# Fitting an antibody Fv to an ACT domain

How can one binding surface satisfy small nonpolar side chains, hydrogen-bonding groups and positive charges together? That is the problem posed by this site on an ACT domain-containing protein from Streptomyces. An alanine-bearing helix leads into a loop of asparagines and histidines, and another helix presents arginine and lysine.

Target sequence: MEHIRLTVTLRPGHGTLARLATTLNNHHVRDLAYTSAPADTARAVVHVPLPDAVRAQHKLRRMVDVIDVTLD

Starting Fv: VH: QVQLVQSGAEVRKPGASVKVSCKASGDTSEFYTISWVRQAPGQGLEWMGGIFPVFGFANYAQAFQGRVTITANESTSTAYMELSSLRSEDTAIYYCARKKFFRIDEIYWGAGTLVTVSS VL: DIQMTQSPSTLSASIGDRVTITCRASEGIGYSLAWYQQKPGKAPKLLIYKADELQSGAPSRFSGSGSGTDFTLTISSLQPDDFATYYCQQYDFDPLTFGGGTKLEIK

In silico complex, binder last:
């Protein structure tokens, strides 16, 4: 199964990781890593199957915490 | 394998509350959701809400907001749904469903709990 | 909320028939659609997820198709065990919502 990387830039907060995880809860996520990033932001790297990628990006872009989502 | 055992049938009068439990056994991961879905006699399926126990986060359908509370006790692997201000139209079978996080196809259902609301 | 409109509400068919049930979402949901089978007195059973992925253990005569707003469940050759009620369900956004159901009856 081919997987696509989503790179998510977020505003960090107490509930940000939980909202990220629950937004993606129904997608087949292979792995998710959440780390601090420059300029007081957070970054998540998520791998999902190719059929899920565009929809997952769309859903993530609607989160109040999310600044940007790119596909690789 | 995961098995879900729900509490037994309940009879209530209008205006009362009911609390239904859902206990999981078997291969239990930390990252899962519990949803509650009801079905009135002869009617379709209606999602009431769900909980993400690791984060203590619950979300509810608007129709039940203010009347339903969903909680979980991770130490006992048990989720609860409490519905208040009961009316006759709340007569239904209440199902719990447990889904592994990030896996839509790893879902397990309880057998249902009949709640009857009558005068 | 995303409304799911399912048709027909009741379908009469004979063993061996090809059966098609449709489901329409009020807004685009990508591929985030499941099909459930329910028999009287039993919990719903997942048949299809991601619009067209067959659940492990489900009979291969079941197939799903569609994306966006229009979805179809097909039973290629109806068997006695297939007489049940079928529900579509979107899982794109909360609240999760089900179609009204299709009761499949023996003719």

All structures and binding effects here come from computation rather than laboratory tests. Residues are numbered sequentially along each chain, with the antibody's marked VH or VL. Each round builds on the current lead, initially the starting Fv, and is compared with it.

## Round 1: VH F55L and VL G30Y

Is combining VH F55L with VL G30Y neutral for binding? No, it is predicted to be detrimental, and both are dropped. In CDR-H2, phenylalanine covers target A18 and A21, whereas leucine reaches only A18. In CDR-L1, tyrosine packs against target R55, which glycine only grazes, but VL G28 loses its backbone hydrogen bond to that arginine. Neither substitution can be blamed individually.

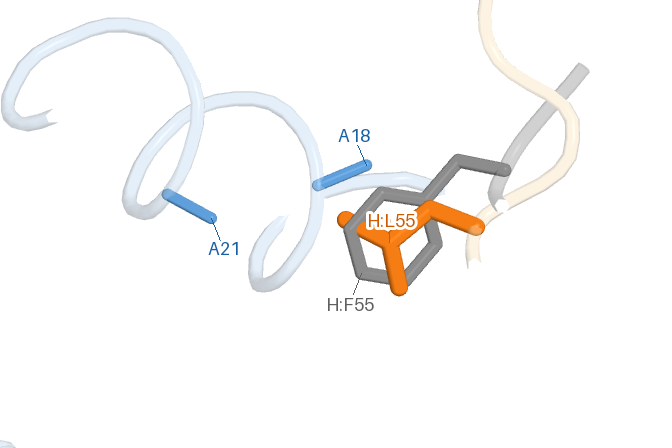
VH F55L beside target A18 and A21, with the old side chain gray, the new one orange and target residues blue. Here and below, any dashes link polar atoms that lie close in one sampled model; only those that persist from model to model count as bonds in the text.

## Round 2: VH T33S

Does VH T33S make the Fv bind better? No, predicted binding stays about the same, as does the lead. Both threonine and serine merely brush target N25 from CDR-H1, so the missing methyl group probably contributes little.

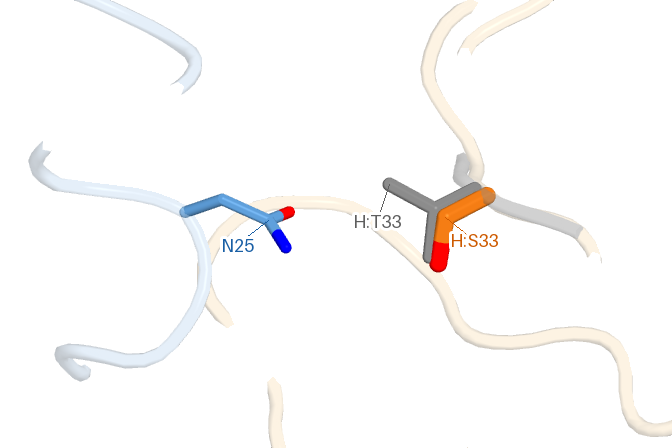
VH T33S near target N25.

## Round 3: VH I104N

Does VH I104N strengthen binding? No, modelled binding gets weaker, so isoleucine stays. This CDR-H3 residue packs against target N26 and H28, with a backbone hydrogen bond to H28. Asparagine keeps these contacts and adds a hydrogen bond to the N26 backbone, but VH D105 loses its bond to H28. The new bond may not repay the cost of taking a polar amide out of water.

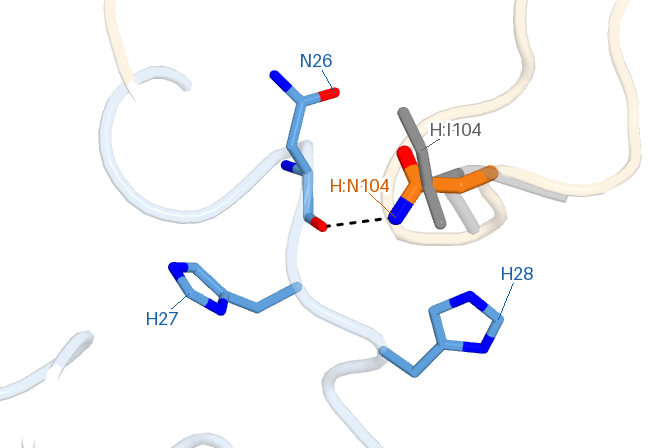
VH I104N with target N26, H27 and H28.

## Round 4: VL D94Y

Is VL D94Y a neutral change? Yes, by prediction, and it is not adopted. The CDR-L3 aspartate has no stable target contact, while tyrosine hydrogen-bonds to target N25 and N26. Those bonds may simply replace equally good ones to water.

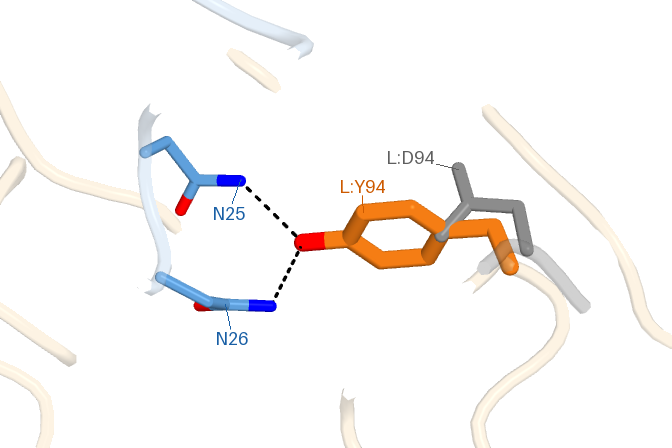
VL D94Y near target N25 and N26.

## Round 5: VH F101L

Does the Fv bind better with VH F101L? Yes, predicted binding goes up, making this the current lead. The CDR-H3 phenylalanine lies against target A21, T22 and N25, and leucine keeps only N25. Meanwhile, VH F52 shifts from target T22 to A21. The smaller side chain may let its neighbors settle against the helix, though the contacts alone do not explain the gain.

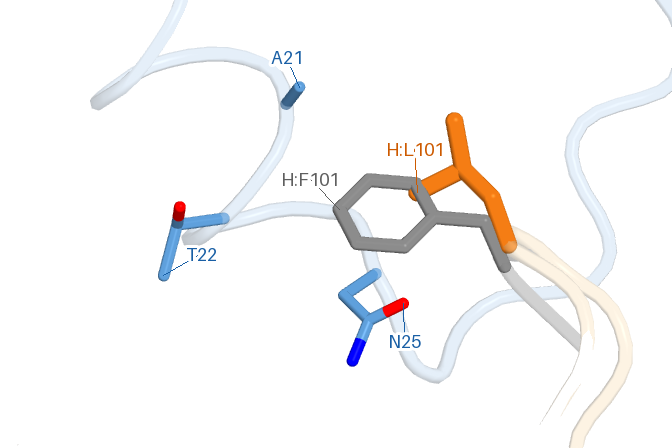
VH F101L with target A21, T22 and N25.

## Round 6: VL G30Y and VL F93E

Do VL G30Y and VL F93E together strengthen binding? Yes, the model says so, and both enter the lead. Tyrosine again packs on target R55, and the VL G28 bond is again lost. In CDR-L3, phenylalanine's packing against target K59 and R62 gives way to glutamate's salt bridges with R55 and R62. An acid plausibly suits this basic helix, but the credit belongs to the pair.

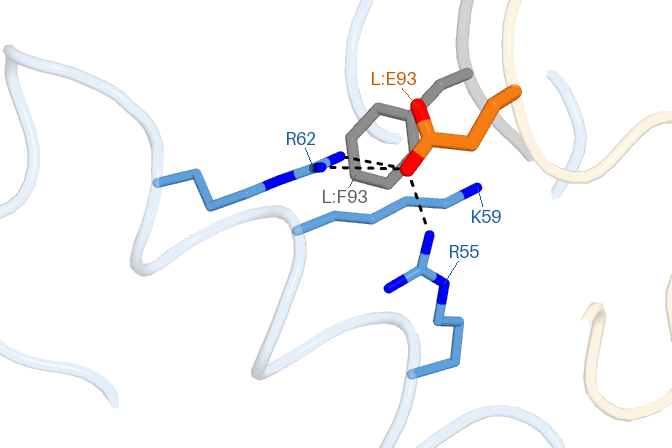
VL F93E with target R55, K59 and R62.

## Round 7: VH F102I and VH I104T

Is pairing VH F102I with VH I104T neutral? No, it is predicted to be highly detrimental, and the lead stands. VH F102 packs against target A21, L24, N25 and V29 and shares a backbone hydrogen bond with N25, while VH I104 rests on N26 and H28. The variant cannot be placed reliably, so its contacts are unknown. Shrinking both side chains may remove an anchor for CDR-H3.

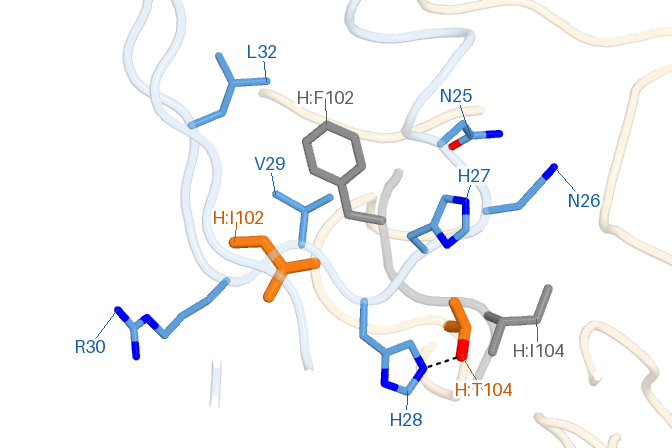
VH F102I and I104T with the target stretch from N25 to R30 and L32.

## Round 8: VH R103Y

Does VH R103Y improve binding? No, the Fv is predicted to bind worse, so arginine remains. In the current lead, this CDR-H3 arginine only skims target N25 and H28. Tyrosine packs against H28, but VH I104 loses both its packing and its backbone hydrogen bond there. The new contact seems to displace more useful ones.

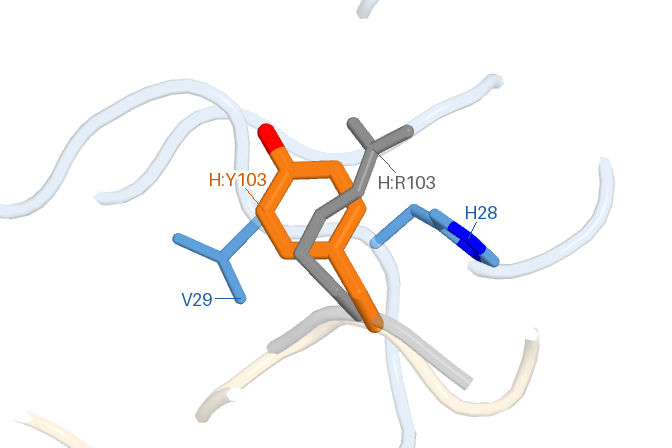
VH R103Y beside target H28 and V29.

## Round 9: VH F57Y

Does VH F57Y strengthen binding? No, computed binding stays about the same, and phenylalanine is kept. It packs on target A18 and T22 from CDR-H2, whereas tyrosine just brushes T22. Losing that packing at little cost suggests a tolerant position.

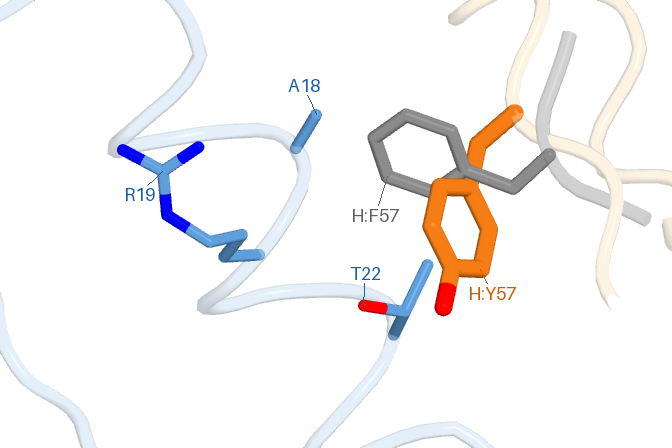
VH F57Y with target A18, R19 and T22.

## Round 10: VL E53Y

Is VL E53Y neutral as far as binding goes? Yes, it is modelled as neutral, leaving the lead unchanged. Tyrosine in CDR-L2 packs against target M1, which glutamate hardly reaches. A potentially mobile chain end may offer little grip.

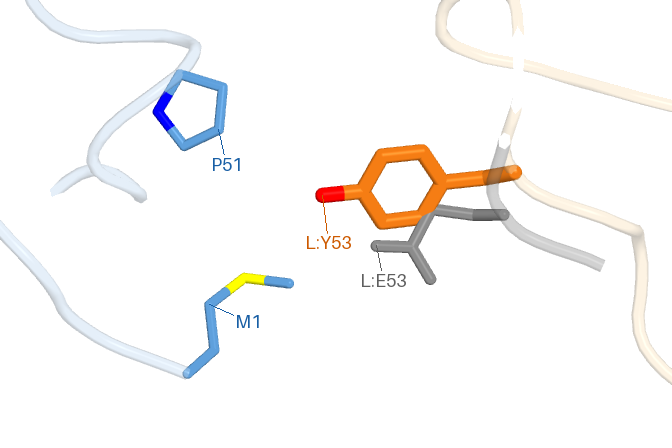
VL E53Y near target M1 and P51.

## Round 11: VH R103P

Does VH R103P make the Fv bind better? No, predicted binding is far worse, and proline is discarded. It turns arginine's light touch into packing on target H28, but VH F102 leaves target A21 and VL D92 loses its salt bridge to target K59. Proline's constrained backbone may distort CDR-H3. As with tyrosine, closer packing here comes with losses elsewhere.

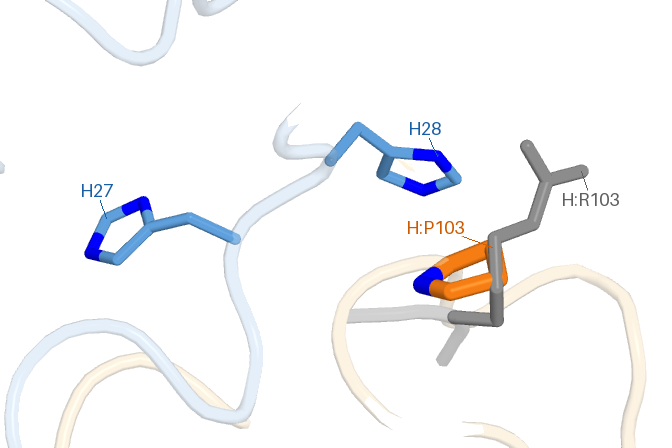
VH R103P beside target H27 and H28.

## Round 12: VH I104H

Does VH I104H strengthen binding? No, modelled binding gets much weaker, so the lead holds. Histidine keeps isoleucine's packing on target N26 and H28 and hydrogen-bonds to the backbone of N25 and H27, but the backbone bond to H28 disappears. VH F102 also leaves target A21, and VL E93 loses its salt bridge to target R62. Together with the asparagine result, this suggests that nonpolar fit matters more here than extra hydrogen bonds.

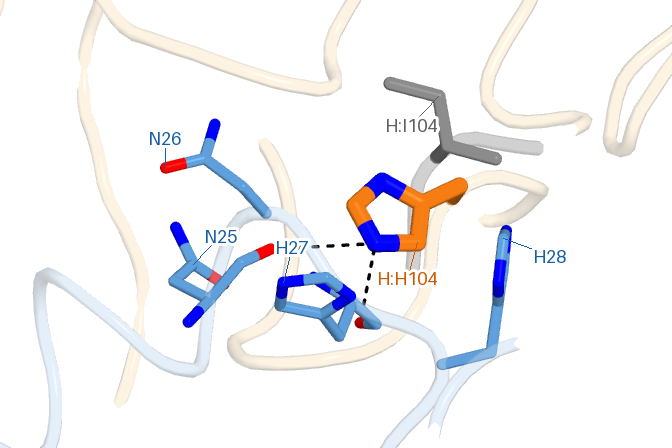
VH I104H with target N25 through H28.

## Round 13: VH K99I and VL D92E

Are VH K99I and VL D92E neutral together? No, the predicted loss is large, and neither is kept. The CDR-H3 lysine hydrogen-bonds to target N25 and N26, while isoleucine makes no lasting contact. In CDR-L3, glutamate keeps aspartate's salt bridge to target R55 and gains a hydrogen bond to N26, but gives up the salt bridge and backbone bond to K59. VH F102 and I104 lose contacts too. Either substitution could be upsetting the polar network.

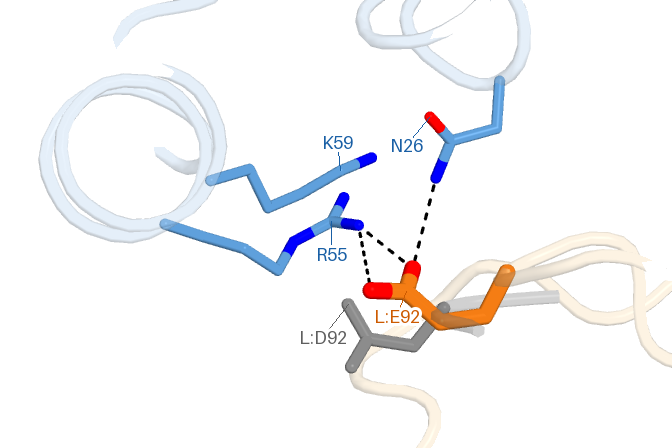
VL D92E with target N26, R55 and K59.

## Round 14: VH F55S

Does the Fv bind better with VH F55S? Yes, predicted binding rises, and this becomes the current lead. Serine gives up phenylalanine's packing on target A18 and A21, only grazing A18, while VH F52 gains packing on A18. A small residue may leave that ring more room. Leucine, tried only alongside another substitution on the starting Fv, offers no clean comparison.

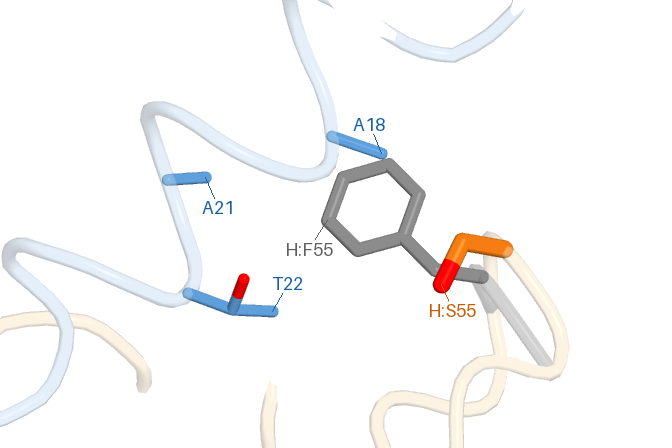
VH F55S with target A18, A21 and T22.

## Round 15: VH F52V and VH F102D

Do VH F52V and VH F102D strengthen binding? No, it is predicted to be far weaker, and both phenylalanines stay. VH F52 covers target A18, A21 and T22, while VH F102 lies against A21, L24, N25 and V29. No dependable pose emerges for the variant. Valine offers less surface, and aspartate would bring charge to a largely nonpolar patch, but their effects cannot be separated.

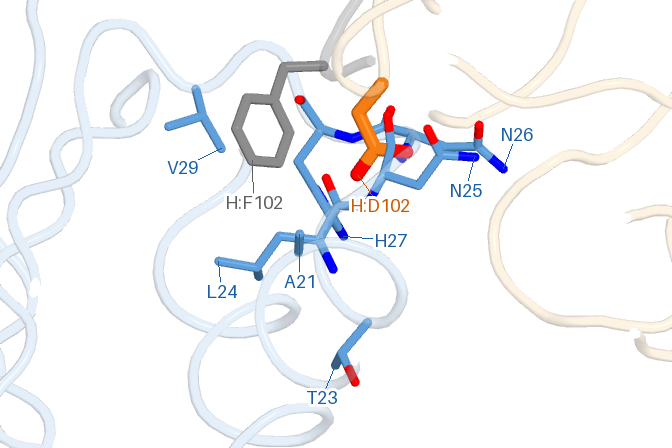
VH F102D, laid onto the earlier design's pose, with target A21, T23 through H27, and V29.

## Round 16: VL K50D

Is VL K50D a neutral change? No, it is predicted to be detrimental, so lysine remains. This CDR-L2 lysine packs against target H28, and aspartate hydrogen-bonds to it instead. VL Y31 and S32 gain bonds to target D52 and R55, respectively. However, VH I104 loses its backbone bond to H28, and the salt bridges from VL D92 to target K59 and VL E93 to target R55 break. These losses apparently outweigh the gains.

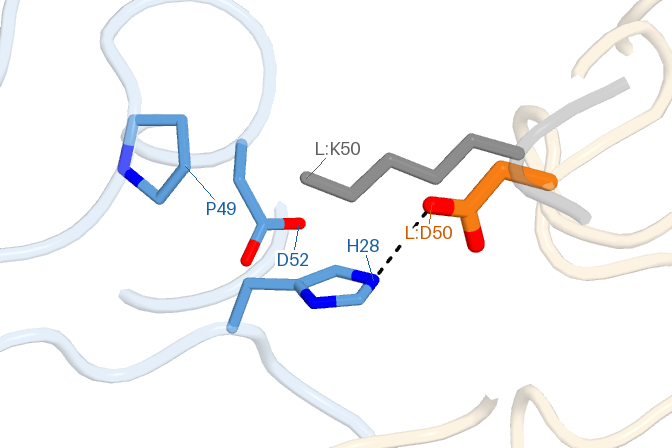
VL K50D with target H28, P49 and D52.

## The resulting design

The best design comes from round 14 and carries VH F55S, VH F101L, VL G30Y and VL F93E. It is predicted to bind far better than the starting Fv, with a confidently modelled interface.

Final Fv: VH: QVQLVQSGAEVRKPGASVKVSCKASGDTSEFYTISWVRQAPGQGLEWMGGIFPVSGFANYAQAFQGRVTITANESTSTAYMELSSLRSEDTAIYYCARKKLFRIDEIYWGAGTLVTVSS VL: DIQMTQSPSTLSASIGDRVTITCRASEGIYYSLAWYQQKPGKAPKLLIYKADELQSGAPSRFSGSGSGTDFTLTISSLQPDDFATYYCQQYDEDPLTFGGGTKLEIK

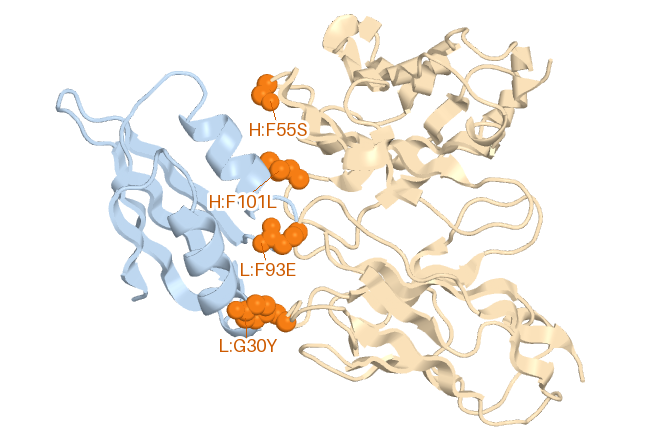
The final complex, with the target pale blue, the Fv pale orange and side chains that differ from the start as orange spheres.

## What this target wants from a binder

Over the target's alanine-bearing helix and nearby V29, the predictions favor aromatic rings at VH 52 and 102, although these were only replaced in paired substitutions. Smaller residues do better beside them: leucine at VH 101 and serine at VH 55.

Along target N25, N26 and H28, they favor keeping VH K99 as a hydrogen-bond donor, nonpolar VH I104 for packing, and the long, flexible VH R103 and VL K50. VL Y91 also holds N26, though it was never varied.

At target R55, K59 and R62, the favored combination is acidic VL D92 and E93, with VL Y30 packed against R55. None of these was tested alone.

The predictions argue against polar replacements at VH 104, tyrosine or proline at VH 103, and aspartate at VL 50. Added contacts at VL 53 and 94 bring no clear benefit. Judge each new contact by what its neighbors gain or lose, especially the backbone bond to target H28 and the salt bridges to the basic helix.